Engineer: The target is the PNKP phosphatase domain-containing protein from Methylophaga aminisulfidivorans: MTDKPLYIFDIDGTLANIEHRLHFIKSEKQDWESFNKECFYDQPYKDICFLAMSLMMSSDVYFFTGRMDKPEDEVRINTWKWLERNLNSYIDEERLVMRANSDYRPDDIVKEEMYKNMLQEDKDRLICVFDDRQRVVDMWRSIGVRCLQVKEGDY

The starting binder is a nanobody, numbered sequentially along its chain: QVQLVESVGGLVQPGDSLRLSCAASGPTAIVARMAWFRQVPGKEREFVSHIKKLGETEYADSVEGRFTISRDSAKRTVYLQMNTLAPEDTAAYYCAAAYFFREATRSPSDYASWGQGTLVTVSS

This is the structural model for those sequences.
């Protein structure tokens, strides 16, 4: 298993369409609780989810997300259940790597730290990352990791 | 990296109970799994128990039924409740944290961060 290819997928904007809940945080009075709790109802980007399902058949697939692991809003468990439902597969919850509660740093900083915390042998078998946010894509490429930008976004 | 600080252990008698705690600190730590290991001088560290973020637990056969691992996510603290202690439980107990591991299990090499250890002595 140590020689299996490894892939990383972002969630928001890559696997999950979050448009239906953006209004909670784009107003002057941001409602992060509602925004977080509605993540269970995100519609999948079916094409990217199918790609992830296909890769899972022969590879290790991890999910790095900027979603904050806020227990009172049940973000981690709802994200994990969303993944299992939309990828039609059992997923070890440790494959889901989330922003720590109360970590407000930019997405690129948080995701670079997630990468640095990987075991070296997992870094060595990483084939590429899928992400949509330009800031994050630029970060991955700056540290020598191939990143496939699934769509152009600036959020 | 996360810093781990175990509570003070103790000297107890056979049949007694003891509760250890381990507080995790660090502004950026993302911890997938917390575990307890123990070590008798001259032997390798041995797995005692782990708990995953969503609450799944596992125990070494030698402690199952007597020890209980739990966590308080808000306090970033893991606990080990040790009941029915016996002299063979005498050891240095270590808290450990794993970040992003494939099916990490019972090997110390699967854990990235370690506490300094705390001594538990069960007298005869």
């Amino acid at each position: 298993m140590t020689d299996k290819p490894l892939y990383i997928f972002d969630i928001d904007g890559t696997l999950a369409n979050i448009e239906h809940r953006l209004h909670f945080i784009k107003s002057e009075k941001q409602d992060w609780e509602s925004f977080n709790k509605e993540c269970f109802y995100d519609q999948p980007y079916k094409d990217i989810c199918f790609l992830a399902m296909s890769l899972m058949m022969s590879s290790d697939v991890y999910f790095f997300t900027g979603r904050m692991d806020k227990p009172e809003d049940e973000v981690r468990i709802n994200t994990w259940k969303w993944l299992e439902r939309n990828l039609n597969s059992y997923i070890d919850e440790e494959r889901l790597v989330m922003r720590a509660n109360s970590d407000y740093r930019p997405d690129d900083i948080v995701k670079e730290e997630m990468y640095k915390n990987m075991l070296q042998e997992d870094k060595d078998r990483l084939i590429c990352v899928f992400d949509d946010r330009q800031r994050v894509v630029d970060m991955w490429r700056s540290i020598g990791v191939r990143c496939l930008q699934v769509k152009e976004g600036d959020y | 990296q996360v810093q781990l600080v175990e509570s003070v252990g103790g000297l107890v008698q056979p049949g007694d109970s003891l509760r250890l705690s381990c507080a995790a600190s660090g502004p950026t730590a993302i911890v997938a799994r917390m575990a307890w290991f123990r070590q008798v001088p001259g032997k390798e560290r041995e797995f005692v128990s782990h708990i995953k973020k969503l609450g799944e637990t596992e125990y070494a056969d030698s402690v199952e039924g007597r020890f209980t691992i739990s966590r308080d996510s808000a306090k970033r603290t893991v606990y080990l409740q040790m009941n029915t202690l016996a002299p063979e439980d005498t050891a240095a107990y270590y808290c450990a944290a794993a970040y992003f591991f494939r099916e990490a299990t019972r090997s110390p090499s699967d854990y990235a961060s370690w506490g300094q250890g705390t001594l538990v002595t069960v007298s005869s």

What is the site like?

Analyst: It includes an acidic stretch, Asp92, Glu93 and Glu94, another acidic patch at Glu121 and Asp122, and hydrophobic residues such as Tyr62, Ile77, Trp80 and Met118. All structures and outcomes here are computed predictions, not assay measurements.

Engineer: Binder Lys53 in CDR2 rests on target Arg76 and makes a backbone hydrogen bond with Glu93; Phe101 in CDR3 grazes target Tyr62. Would Lys53His+Phe101Tyr make the complex more or less stable?

Analyst: Less stable, by prediction. No reliable pose emerges, so contacts can't explain it, and either swap could be responsible.

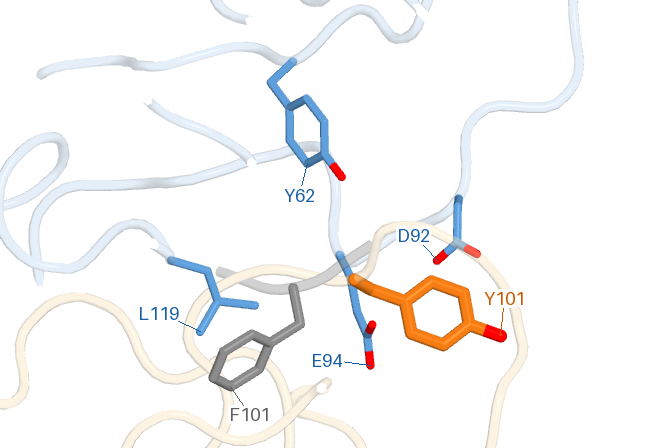
Phe101Tyr near target Tyr62, Asp92 and Glu94, with the old side chain gray, the new one orange and target residues blue. Dashes in these pictures mark polar contacts in a single prediction; the text goes by what most predictions agree on, which may be fewer bonds.

Engineer: Binder Lys52 salt-bridges target Asp92, Lys53 meets Arg76, and Leu54 nestles against Arg76, Ile77, Trp80 and Glu93. How is binding affected by Lys52Pro+Lys53Arg+Leu54Lys?

Analyst: Very negatively in the prediction, with no dependable placement. Proline may distort the loop and cannot form the salt bridge, while Lys54 would bring charge to a partly hydrophobic patch.

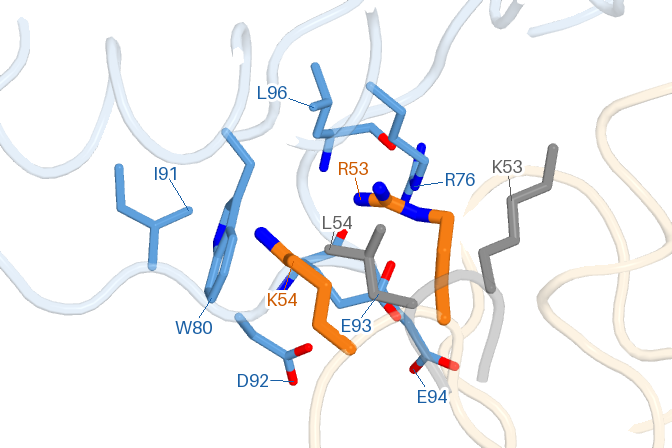
Lys53Arg and Leu54Lys laid onto the parent's pose, near target Arg76, Trp80 and Glu93.

Engineer: Binder Ile30 in CDR1 just brushes target Met114. Would an Ile30Gln variant beat the parent sequence?

Analyst: Probably not; it is predicted to fall short, and its pose is uncertain. A polar amide may suit that methionine poorly, though so light a contact explains little.

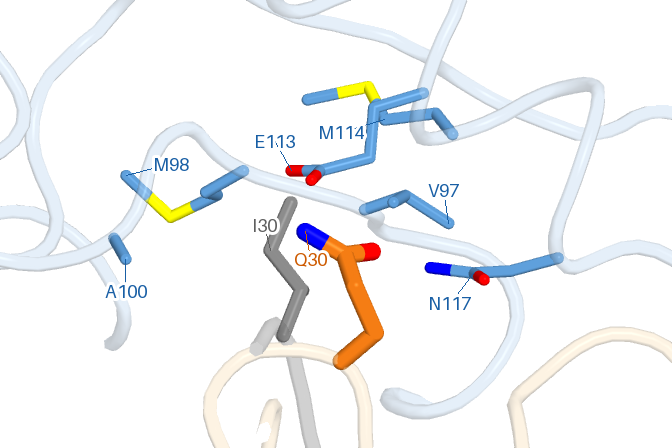
Ile30Gln near target Glu113, Met114 and Asn117.

Engineer: Binder Lys52 pairs with target Asp92, Tyr99 skims Asn117, and Phe100 lies on Val97. With Lys52Arg+Tyr99Phe+Phe100Leu, is the complex more or less stable?

Analyst: More stable, as modelled, so this becomes the parent sequence. The pose shifts: Arg52 bridges to target Asp92, Glu93 and Glu94, Phe99 settles on Asn117, and Leu100 fits against Tyr62, Phe64, Met118 and Asp122. Arginine's broad charged group and leucine's hydrophobic fit may both help, but their shares can't be separated.

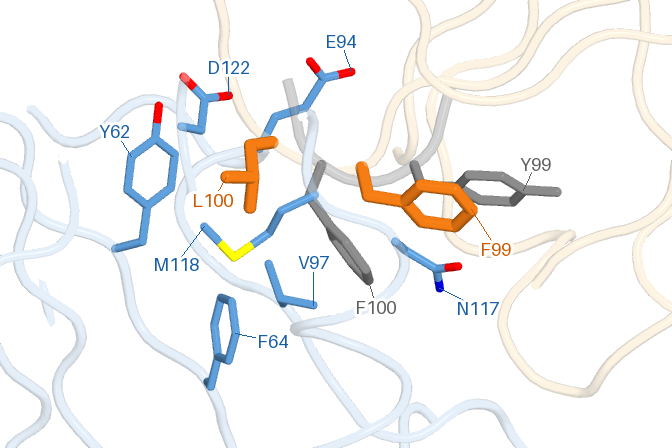
Phe100Leu and Tyr99Phe near target Tyr62, Phe64, Asn117 and Met118.

Engineer: Binder Asp110 in CDR3 is only marginally in contact with target Leu119. What does Asp110Ser do to binding?

Analyst: Predicted binding improves, and the swap is kept. Ser110 stays just as peripheral, while binder Leu54 loses target Ile77 and Leu100 loses Asp122, so contacts don't explain the gain. Shedding negative charge near an acidic surface might.

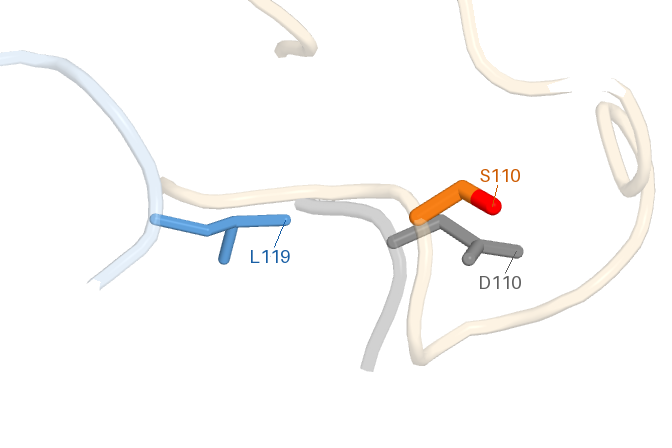
Asp110Ser beside target Leu119.

Engineer: Binder Ala32 sits on target Glu94, and Phe99 on Asn117. Would Ala32Tyr+Phe99Arg outdo the parent sequence?

Analyst: Most likely, yes; it is predicted to bind better and takes over. In a shifted pose, Tyr32 spans target Arg76, Glu94 and Val97 and hydrogen-bonds to the Met98 backbone, while Arg99 only grazes Leu119. The tyrosine's reach is a plausible cause, though it isn't tested alone.

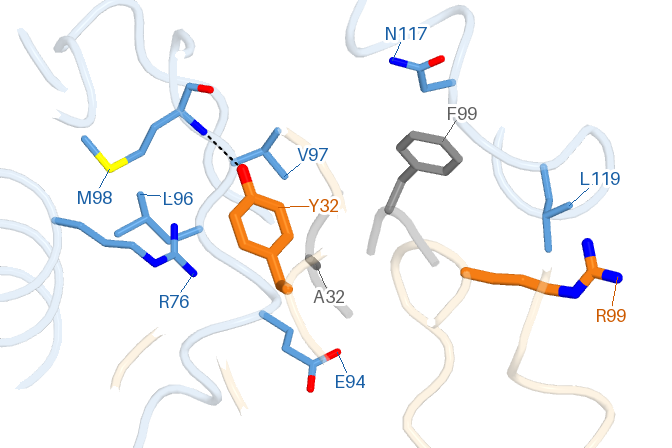
Ala32Tyr and Phe99Arg near target Arg76, Glu94, Met98 and Leu119.

Engineer: Given that faint contact between binder Arg99 and target Leu119, would Arg99Tyr make the complex more or less stable?

Analyst: About equally stable in the prediction, so the parent sequence stays. The pose moves, Tyr99 lies on target Asn117, and binder Thr28 hydrogen-bonds to target Asp103 and Arg105. Binder Ile30, Arg52 and Leu54 lose contacts, so the changes may cancel.

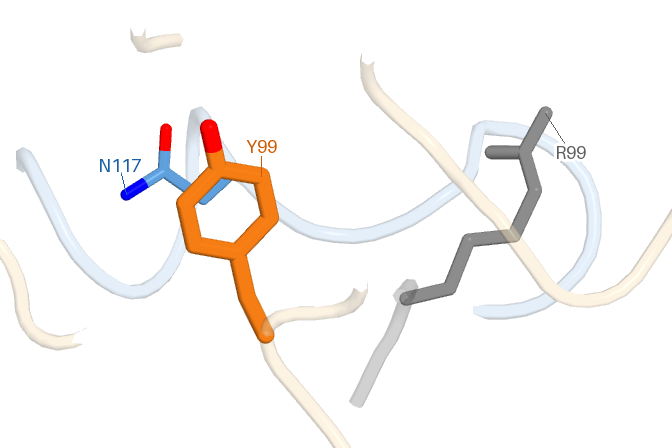
Arg99Tyr beside target Asn117, with the old binder laid onto the new pose.

Engineer: Binder Tyr32 covers target Arg76, Glu94 and Val97, Arg52 bridges to Asp92 and Glu94, and Glu103 pairs with Arg95. How does binding respond to Tyr32Ala+Arg52Lys+Glu103Arg?

Analyst: Negatively, the prediction says. The binder shifts, Ala32 hardly reaches target Glu94, and Lys52 bridges only to Asp92. Arg103 takes target Glu121 and Asp122 from binder Arg102 and sits near the like-charged target Arg125. Weaker hold on the acidic stretch may contribute.

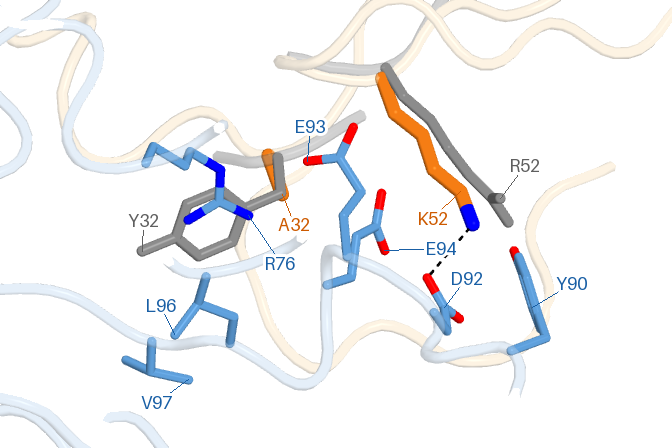
Arg52Lys and Tyr32Ala near target Asp92, Glu93, Glu94 and Val97.

Engineer: Binder Tyr32 and Glu103 still have those contacts, and Arg99 skims target Leu119. Would Tyr32Ala+Arg99Tyr+Glu103Arg beat the parent sequence?

Analyst: Most likely, yes; predicted binding is better, making it the new parent sequence. The pose shifts, with Ala32 on target Glu94 and Tyr99 on Leu119. Binder Pro27 gains target Glu113 and Asn117, and Ile30 gains Met118. Arg103 lies near target Lys4 and Arg95, hardly a favorable setting, so the gain may come from the overall fit. Against the previous variant, keeping Arg52, adding Tyr99, or both appear to make the difference.

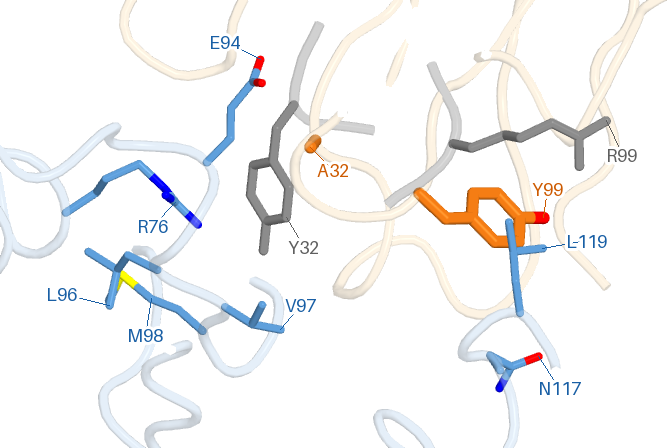
Tyr32Ala and Arg99Tyr near target Glu94, Asn117 and Leu119.

Engineer: Binder Arg33 salt-bridges target Glu94, Leu54 lies against Ile77 and Trp80, and Tyr99 against Leu119. Would Arg33Lys+Leu54Val+Tyr99Phe leave the complex more or less stable?

Analyst: Much less stable, by prediction, without a trustworthy pose. Phe99 appears in an earlier improvement, so suspicion leans toward the shorter reach of lysine or valine.

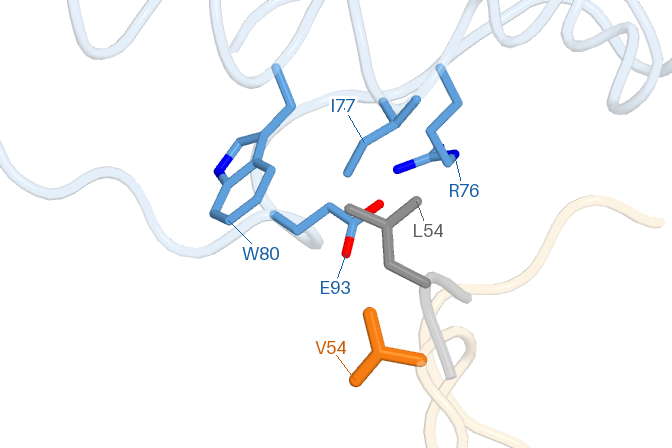
Leu54Val near target Arg76, Ile77, Trp80 and Glu93.

Engineer: Binder Phe101 now contacts target Tyr62, Asp92, Glu94 and Arg95, with a backbone hydrogen bond to Tyr62. How is binding affected by Phe101Gly?

Analyst: Predicted binding drops sharply. The hydrogen bond survives, but the ring's packing vanishes, and binder Ile30, Tyr99 and Leu100 lose contacts too. The ring probably both fills space and steadies CDR3.

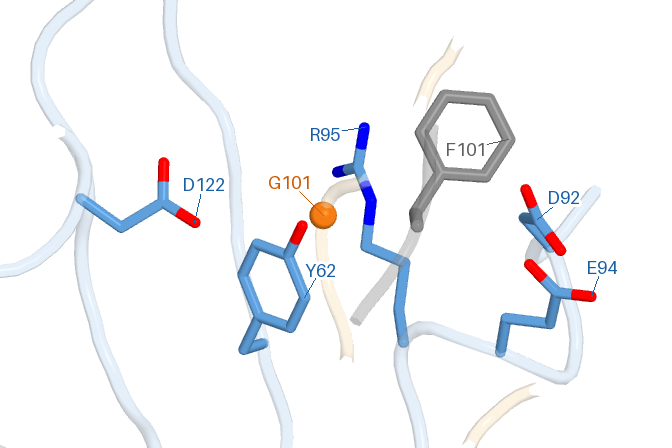
Phe101Gly near target Tyr62, Asp92, Glu94 and Arg95.

Engineer: Binder Arg33 pairs with target Glu94, Leu100 touches Tyr62, Met118 and Asp122, and Arg102 bridges to Glu121 and Asp122. Would Arg33Lys+Leu100Arg+Arg102Thr top the parent sequence?

Analyst: Probably not; it is predicted to fall far short, with no credible pose. Threonine cannot replace those salt bridges, and Arg100 may crowd a largely hydrophobic spot, but no swap is isolated.

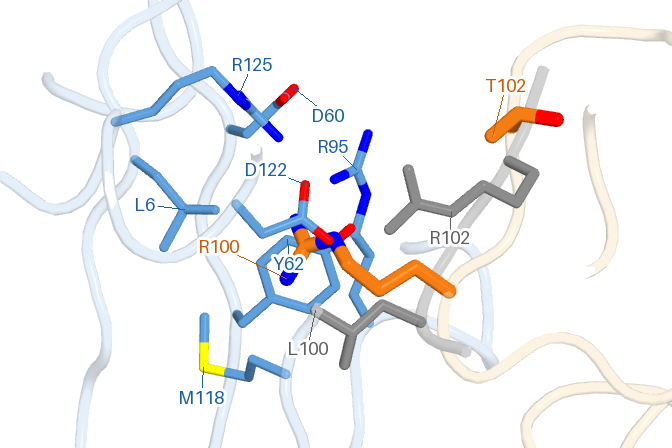
Leu100Arg and Arg102Thr laid onto the parent's pose, near target Tyr62, Met118 and Asp122.

Engineer: Binder Arg52 salt-bridges target Asp92 and Glu94 and leans on Glu93. Is the complex more or less stable with Arg52Ile?

Analyst: Far less stable in the model, and the placement becomes unreliable. This lone swap suggests that a branched, uncharged side chain cannot satisfy the acidic stretch.

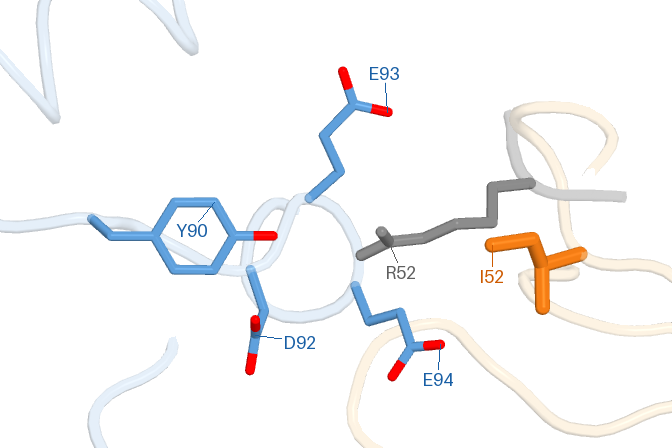
Arg52Ile near target Asp92, Glu93 and Glu94.

Engineer: Binder Leu54 rests on target Ile77 and Trp80, Tyr99 on Leu119, and Leu100 on Tyr62 and Met118. What happens to binding with Leu54Asp+Tyr99Pro+Leu100Arg?

Analyst: It is predicted to suffer badly, and no firm pose results. Charges replace both leucines, Asp54 may repel target Glu93, and proline could bend CDR3; any might contribute.

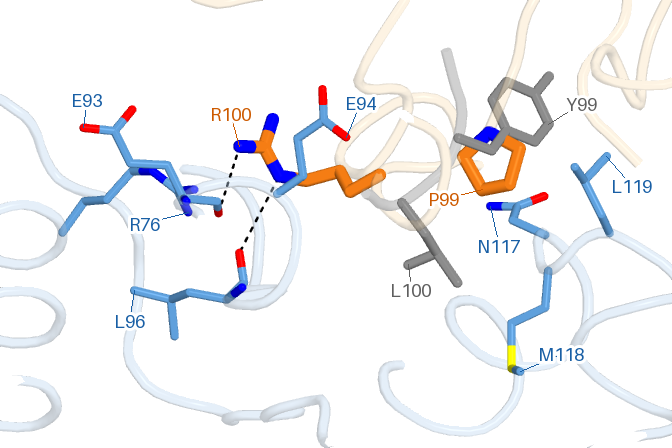
Leu100Arg and Tyr99Pro with target Glu94, Asn117, Met118 and Leu119.

Engineer: Binder Leu54 and Tyr99 keep those partners, and Arg102 pairs with target Glu121 and Asp122. Would Leu54Trp+Tyr99His+Arg102Trp beat the parent sequence?

Analyst: Probably not; the prediction is far worse, with no convincing pose. Tryptophan may be too bulky at 54 and lacks the charge at 102, though the causes remain entangled.

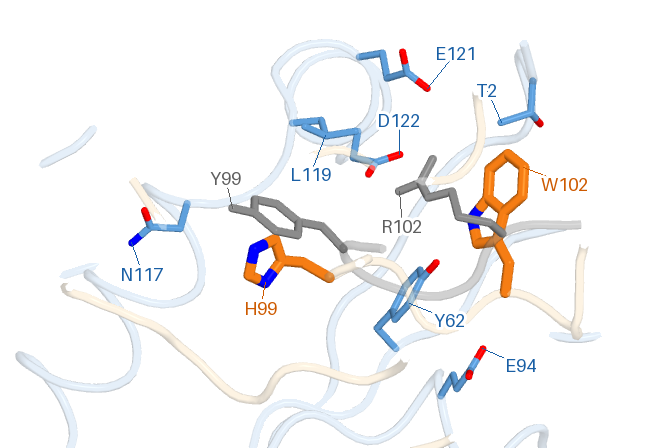
Arg102Trp and Tyr99His laid onto the parent's pose, near target Leu119, Glu121 and Asp122.

Engineer: Which design comes out best overall?

Analyst: The one carrying Lys52Arg+Phe100Leu+Glu103Arg+Asp110Ser relative to the start. It is predicted to bind far better, with a confidently modelled interface: QVQLVESVGGLVQPGDSLRLSCAASGPTAIVARMAWFRQVPGKEREFVSHIRKLGETEYADSVEGRFTISRDSAKRTVYLQMNTLAPEDTAAYYCAAAYLFRRATRSPSSYASWGQGTLVTVSS

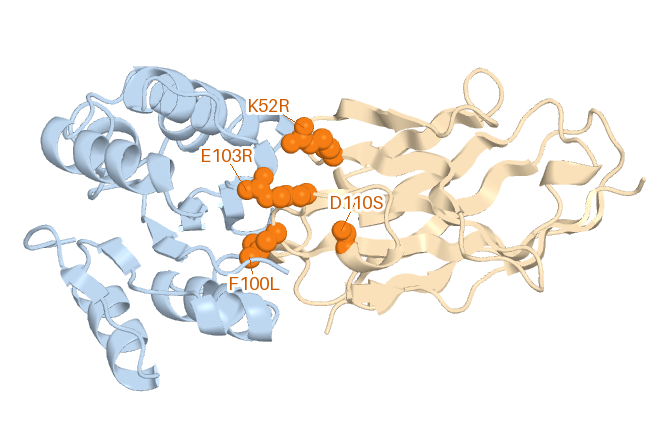
The final complex, target pale blue and binder pale orange, with side chains that differ from the start as orange spheres.

Engineer: So what does this target want from a binder?

Analyst: The predictions favor positive charges on its acidic patches, with hydrophobic packing alongside. Single swaps give the clearest support to binder Arg52, facing target Asp92 and Glu94, and to the Phe101 ring by Tyr62. Ile30 near target Met114 and serine at binder position 110 are also preferred over glutamine and aspartate, respectively.

Contacts and combined swaps suggest keeping binder Arg33 on target Glu94, Arg102 on Glu121 and Asp122, Leu54 against Ile77 and Trp80, and Leu100 against Tyr62 and Met118. Binder positions 32 and 99 accept quite different side chains, depending on context. The predictions argue against removing the charge at 52 or the ring at 101 and, less firmly, against charging either leucine position or putting proline at 52 or 99.